Designing a minibinder against a DUF3194 domain-containing protein from Thermocladium

Target sequence: MVPLGQERPPAEAELSRIIEIASKATADFIVSKVPRDFLEGFNVNIEVMDPQSLLISVDVDVEVTDGDAKSLADEASQYCLNILDSLISMHLRGQLDGRSDSEIIGSIQEESRGSGGSSPKP

Starting binder sequence: QERVFVERRRRIIPVRESENGLRRIVGVEVTEEIIILGDKIRIRYRIRIIISFDGSSSSSSLISYNISLEEYYKSLKEEEEEQ

Structure prediction before any mutation:
Amino acid sequence: MVPLGQERPPAEAELSRIIEIASKATADFIVSKVPRDFLEGFNVNIEVMDPQSLLISVDVDVEVTDGDAKSLADEASQYCLNILDSLISMHLRGQLDGRSDSEIIGSIQEESRGSGGSSPKP
Amino acid sequence: QERVFVERRRRIIPVRESENGLRRIVGVEVTEEIIILGDKIRIRYRIRIIISFDGSSSSSSLISYNISLEEYYKSLKEEEEEQ
């Protein structure tokens, strides 16, 4: 009897890890961009709708008492897409295994700002 | 005390480009609400983006992860207590 895929395929387990990393990184981004008193709430939801074609849904929802909710959500969603781009690239190259989530995120953030990336804006 | 729906916009824009060419944006949906609660103004903005990294699709399984503000701070407190 051939082994069935009863254990989660490595690709699906890695995709689950990827969307968790991206969701947490996006949440960190949102919290860092506005004063705590202005942030009423947010929700970040990422779904892999088709693991084979890597069809992914990113849903960013923010609520603020003051400030530019549109800019915050726009920036957060773009940040999330950039993180996903890096994570998917690493996934396809087999570079996620054996590294902690913190190491992976640290390497992505250094790559994006290694030559002069700073975020002076709110 | 009053509540006012000022505006809700919904827009789907199919886009095929990404910064590095790795992904294609399939659709974008945006909702904005302005809510007035007495002295307070609450602005909610929601963006839903569907992307594809391969351009083809087949149905297989759904994998998802969700995090909210409350869960974010709860997880931070739990991490601090474990240290």

The 83-residue binder pairs with two strands of the target. Binder residues 43 to 53 make backbone hydrogen bonds along target Leu54 to Val64, with side chains reaching the target helix that carries Ala73, Leu81 and Asp85. Binder residues 63 to 69 run along target Phe42 to Val48, beside the helix bearing target Ser16 and Ala27.

All structures, and the effect of every sequence change, are inferred by computation rather than measured. Each step makes substitutions in the parent, the best binder so far, and is compared with it.

Q: What does Glu19Lys + Ser68Arg do to the starting binder?

A: The pair is predicted to be neutral and is not kept. Binder position 19 has no stable contact with either charge. Arg68 rests against target Asn43, which serine only grazes, but the closer contact brings no evident gain.

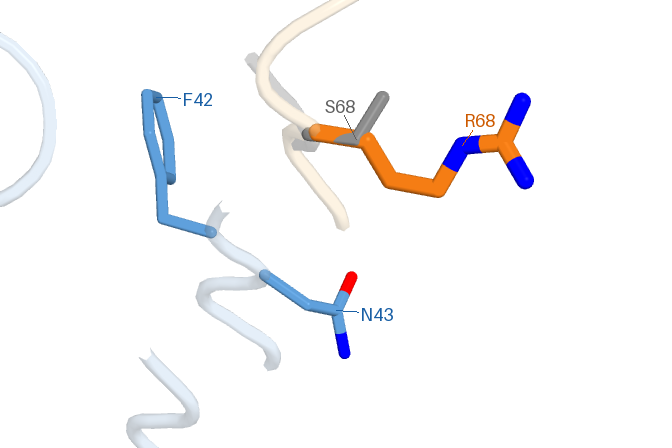
Ser68Arg near target Phe42 and Asn43, with the old side chain gray, the new one orange and target residues blue. The close-ups each come from a single predicted structure, whose polar contacts are dashed; the text counts only contacts that most of the models share.

Q: How does Ser60Ala fare?

A: Predicted affinity holds level, so the parent stays. This binder loop residue brushes target Pro51 with or without its hydroxyl. Nearby, binder Ser56 and Ser58 lose hydrogen bonds to the target, suggesting that these are dispensable.

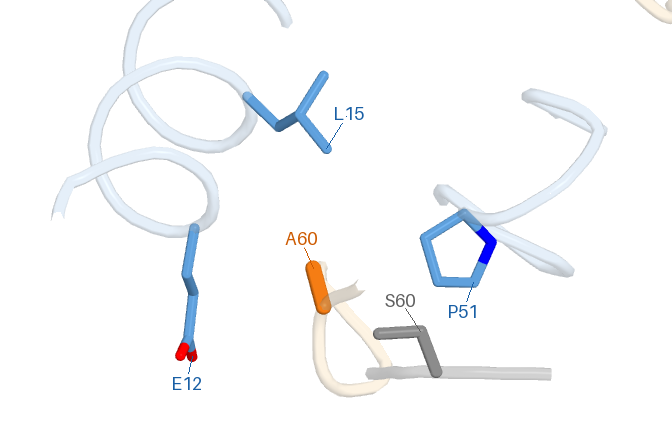
Ser60Ala near target Glu12, Leu15 and Pro51, with the old binder overlaid on the new pose.

Q: What is the effect of Ile51Leu + Leu69Phe?

A: The calculation has no preference, and the parent stands. Binder Leu51 retains the backbone bond to target Ile56 and contact with target Leu81, but no longer packs against Ile56. The larger Phe69 keeps leucine's contacts with target Leu39, Gly41 and Phe42 and extends to Arg36 and Glu40, without apparent reward.

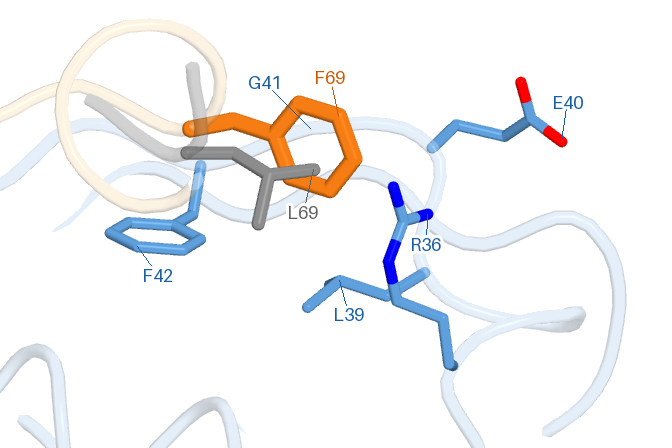
Leu69Phe with target Arg36 and Leu39 to Phe42.

Q: What follows from Lys40Met + Asp54Met?

A: The pair is expected to bind about as well as the parent and is dropped. Binder position 40 makes no lasting contact. Met54 adds contact with target Leu54 and preserves aspartate's backbone bond to target Ser53, a bond that needs no particular side chain.

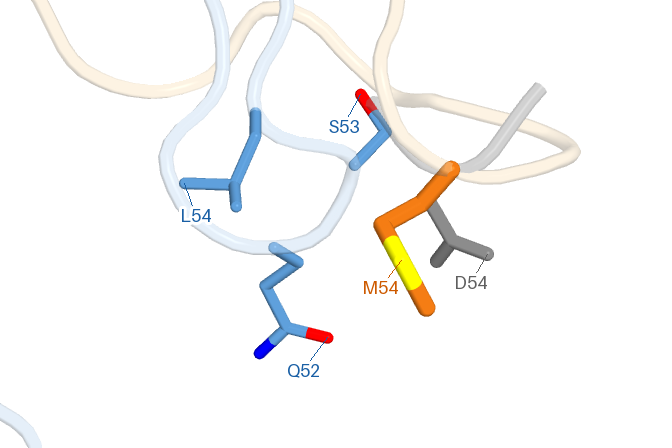
Asp54Met beside target Gln52, Ser53 and Leu54.

Q: How does Ser59Pro + Ser68Thr compare?

A: It is predicted to be neutral and is set aside. Binder position 59 remains at the fringe, near target Asp50. Thr68 leans on target Asn43, as arginine does, while binder Asn66 loses its packing against target Asn45.

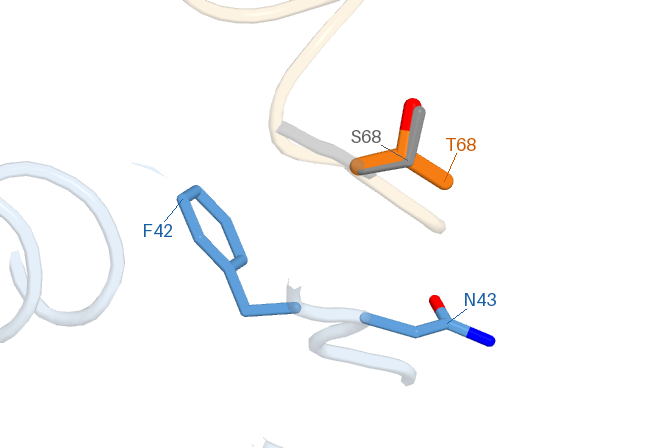
Ser68Thr near target Phe42 and Asn43.

Q: What about Ile51Leu + Leu69Tyr?

A: Predicted affinity is essentially unchanged, and the parent remains. Binder Leu51 behaves as before, and Tyr69 reproduces leucine's contacts, including the backbone bond to target Phe42. This patch seems to accept aliphatic and aromatic side chains alike.

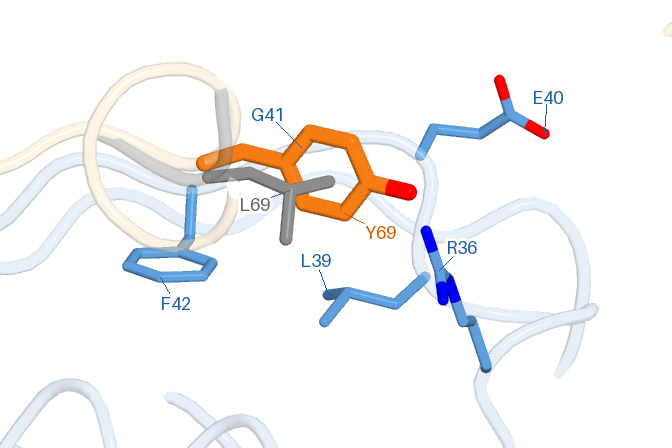
Leu69Tyr with target Arg36 and Leu39 to Phe42.

Q: What does Ile63Ala do?

A: It is predicted to be beneficial and becomes the parent. Alanine gives up contact with target Glu12 but keeps Ser16, Val48 and the backbone bond to Val48. Binder Ile50, Ser59 and Ser61 now pack against target Met49, Ala11 and Glu12, respectively, while binder residues 54, 56 and 58 lose hydrogen bonds. The smaller side chain may let the neighboring loop settle differently against the target helix.

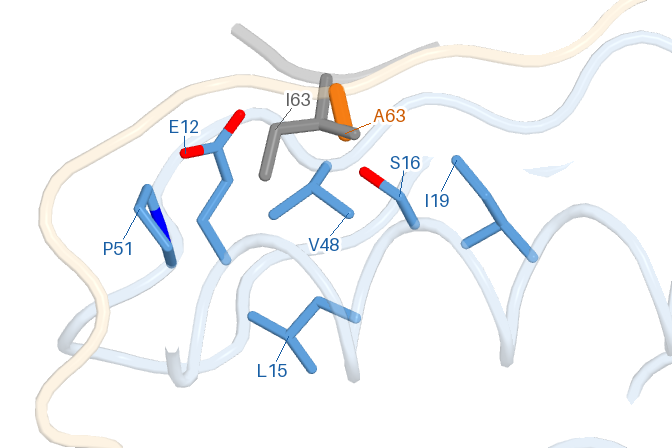
Ile63Ala among target Glu12, Leu15, Ser16, Ile19 and Val48.

Q: How does Arg44Leu fare?

A: The calculation finds little difference, so Arg44 stays. Leucine still touches target Glu63 but cannot form arginine's salt bridge with target Asp61. Binder Arg46 also loses its bridge to target Asp59 as Arg48 gains one, so neighboring charges may cover for each other on this acidic face.

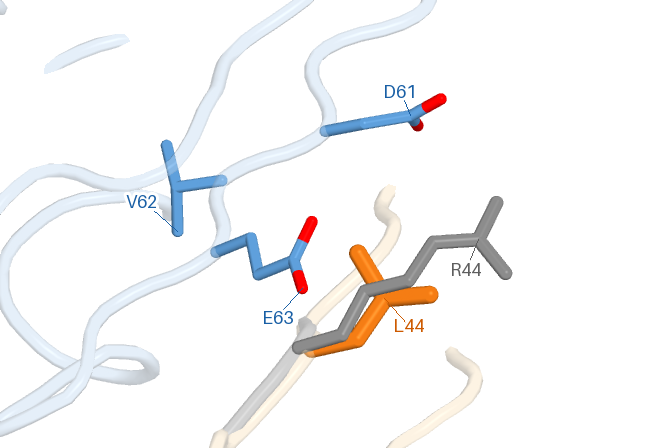
Arg44Leu against target Asp61, Val62 and Glu63.

Q: What is the effect of Arg23Tyr?

A: Predicted affinity falls, and the substitution is discarded. Tyrosine still lies against target Leu81 and Asp85, but the salt bridge to Asp85 is gone, and binder Phe53 loses contact with target Leu84 and Asp85. New hydrogen bonds from binder Asn20 to Asp85 do not appear to compensate. Arginine probably suits this spot by offering both a hydrocarbon stem and a positive tip.

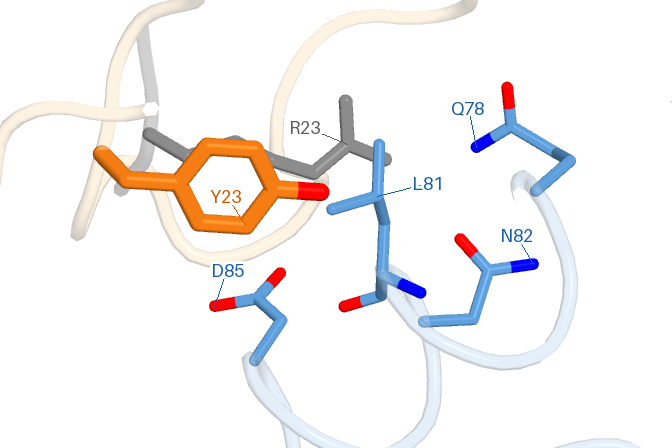
Arg23Tyr beside target Gln78, Leu81, Asn82 and Asp85.

Q: What follows from Ser57Leu + Ser61Pro + Ala63Leu?

A: This variant is expected to be a weaker binder and is dropped. Binder Leu57 loses serine's contact with target Leu54 and hydrogen bond to target His91. Pro61 cannot hydrogen-bond to target Glu12 as serine does, and lies against target Glu47 instead. Leu63 restores bulk near target Glu12 and Leu15. Any of these could disturb the loop, and their effects cannot be separated.

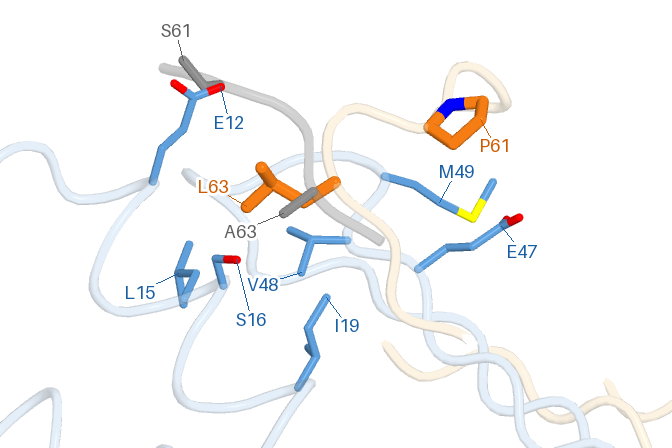
Ala63Leu and Ser61Pro with target Glu12, Leu15, Glu47 and Val48.

Q: How does Ile41His + Ser52Gly compare?

A: The combination is predicted to be neutral and is not adopted. Before and after, binder position 41 only skims target Val64 and Thr65, and position 52 skims target Leu54 and Leu55. Neither side chain seems to contribute much.

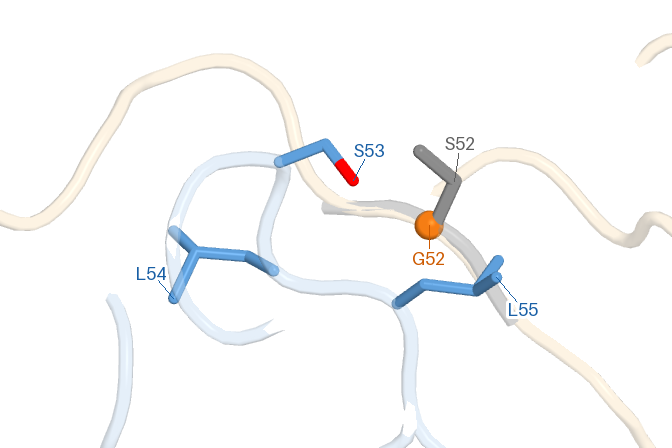
Ser52Gly near target Ser53, Leu54 and Leu55.

Q: What does Arg42His + Arg48Lys do?

A: The calculation favors it, making it the new parent. Binder His42 replaces a salt bridge to target Glu63 with a hydrogen bond and also touches target Glu40 and Thr65. Binder Arg3 now bridges to Glu63. Lys48 stays against target Asp59 but lacks arginine's hydrogen bond to target Ser57. The rearrangement around Glu63 is a plausible cause, though neither substitution is tested alone.

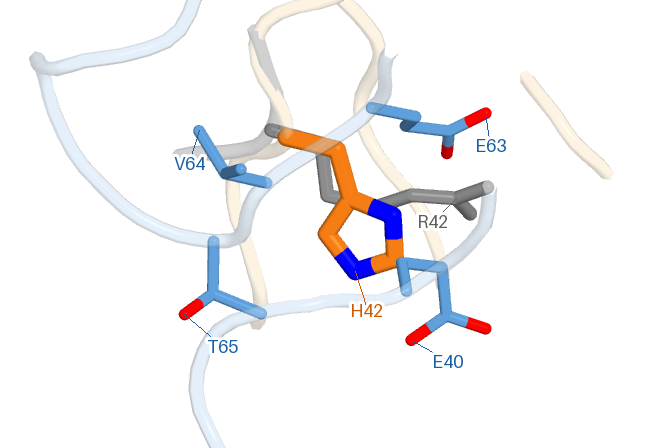
Arg42His with target Glu40, Glu63, Val64 and Thr65.

Q: What about Leu76Lys?

A: Predicted affinity barely moves, and Leu76 is retained. Leucine has no stable contact, and lysine just reaches target Asp28, probably too loosely for the opposite charges to matter.

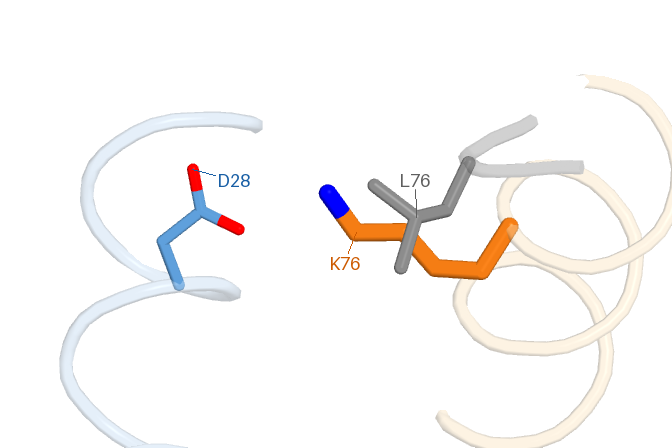
Leu76Lys near target Asp28.

Q: How does Phe5Ile + Leu69Met fare?

A: It is predicted to bind better and is carried forward. Binder position 5 has no persistent target contact, and Met69 keeps the same partners as leucine. Binder Tyr73 gains contact with target Val31, but it does so in the neutral Leu69Phe variant too. The contacts do not explain this gain.

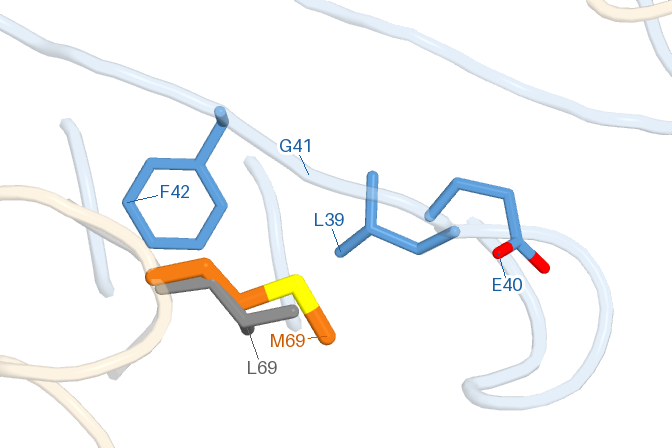
Leu69Met against target Leu39 to Phe42.

Q: What is the effect of Leu22Gln?

A: The substitution is predicted to be neutral, so the parent stays. Binder Leu22 lies against target Asp85, Ile88 and Ser89, whereas glutamine holds none of these contacts. That packing apparently adds little.

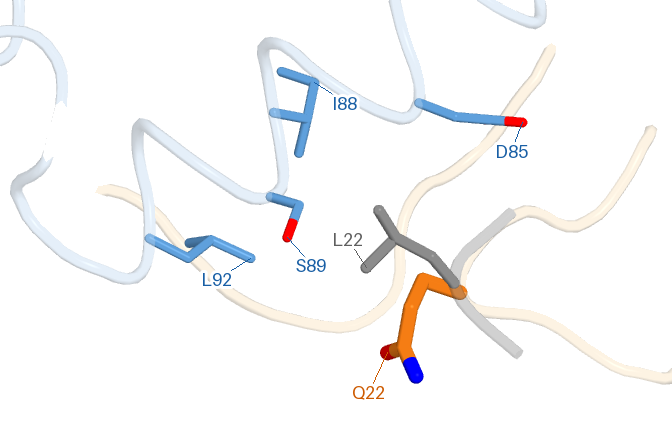
Leu22Gln near target Asp85, Ile88, Ser89 and Leu92.

Q: What follows from Ile50Val + Ile51Met?

A: The pair is neither favored nor disfavored by the calculation and is left behind. Binder Val50 covers target Met49 and Leu55 as isoleucine does. Met51 keeps target Ile56 and Leu81 and adds Val58. Both positions seem tolerant of modest hydrophobic changes.

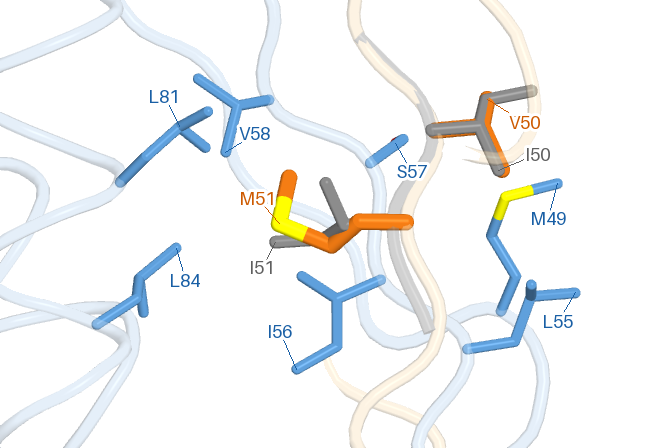
Ile50Val and Ile51Met with target Met49, Leu55, Ile56, Val58 and Leu81.

Q: How does Gly21Lys + Ile51Leu + Ser57Phe compare?

A: Predicted affinity rises, and this becomes the parent. Binder Ser57 only grazes the target in the outgoing parent, while Phe57 nestles among target Leu15, Ile18, Leu54, Ile88 and His91. Lys21 makes no stable contact, and Leu51 again loses packing against target Ile56. Filling the largely hydrophobic pocket with a ring is the likeliest explanation, although Ser57Phe is not tested alone. Leucine, tried there with other substitutions, does not engage that pocket.

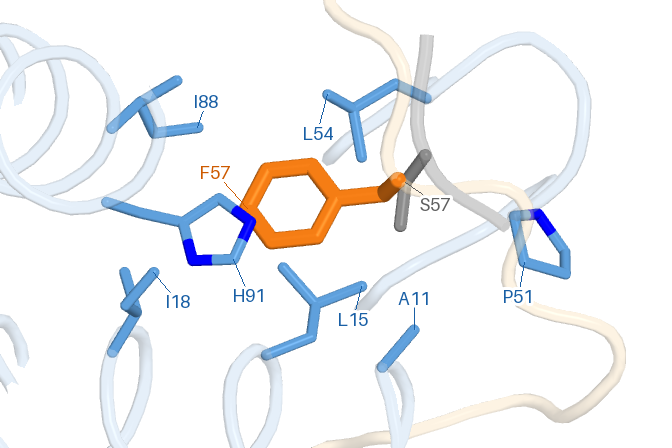
Ser57Phe among target Leu15, Ile18, Leu54, Ile88 and His91.

Q: What does Pro14Glu + Ile43Thr + Ser61Pro do?

A: The combination is predicted to be deleterious and is discarded. Binder position 14 has no lasting contact. Thr43 keeps the backbone bond to target Val64 but trades packing against target Ala69 for a hydrogen bond to the backbone of target Gly67. Pro61 presses on target Glu12, which serine only brushes in this parent. Lost hydrophobic contact or a stiffer loop could be responsible; Ser61Pro appears in two disfavored combinations, but never alone.

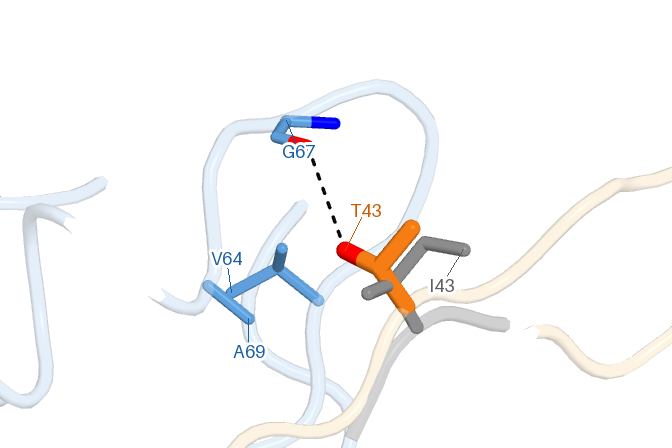
Ile43Thr near target Val64, Gly67 and Ala69.

The best design carries Phe5Ile + Gly21Lys + Arg42His + Arg48Lys + Ile51Leu + Ser57Phe + Ile63Ala + Leu69Met. It is predicted to bind far better than the starting binder, with a confidently modelled interface.

Final binder sequence: QERVIVERRRRIIPVRESENKLRRIVGVEVTEEIIILGDKIHIRYRIKIILSFDGSFSSSSLASYNISMEEYYKSLKEEEEEQ

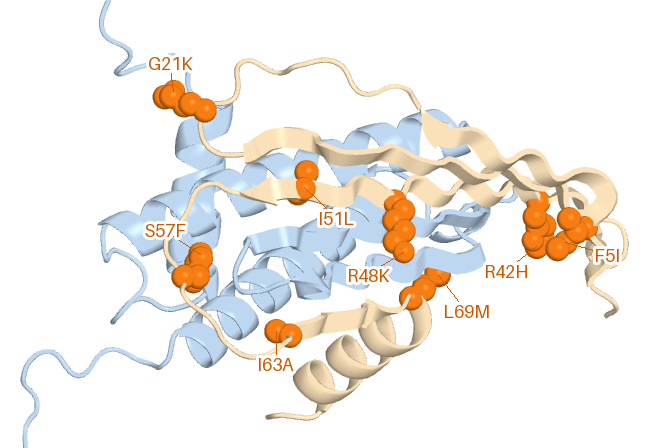
The final complex, with the target pale blue, the binder pale orange and side chains that differ from the start as orange spheres.

The predictions favor a binder that pairs backbones with both target strands and places hydrophobic side chains against the adjoining helices. Binder Ile43, Tyr45, Ile47, Ile49, Leu51 and Phe53 do this on one side, and Tyr65, Ile67, Met69 and Tyr72 on the other, though most of these are never varied. Positive or hydrogen-bonding side chains at binder positions 42, 44, 46 and 48 match target Asp59, Asp61 and Glu63, without every salt bridge being needed.

The clearest predicted preferences, each from a single substitution, are a small residue at binder position 63 and arginine at 23, facing target Asp85. Phenylalanine at 57, in the pocket by target Leu15 and Ile88, is favored as part of a combination, as are histidine at 42 and methionine at 69. The calculations argue against tyrosine at 23 and, less certainly, against proline at 61, threonine at 43 and renewed bulk at 63. Changes at peripheral binder positions such as 60, 68 and 76 bring no predicted benefit.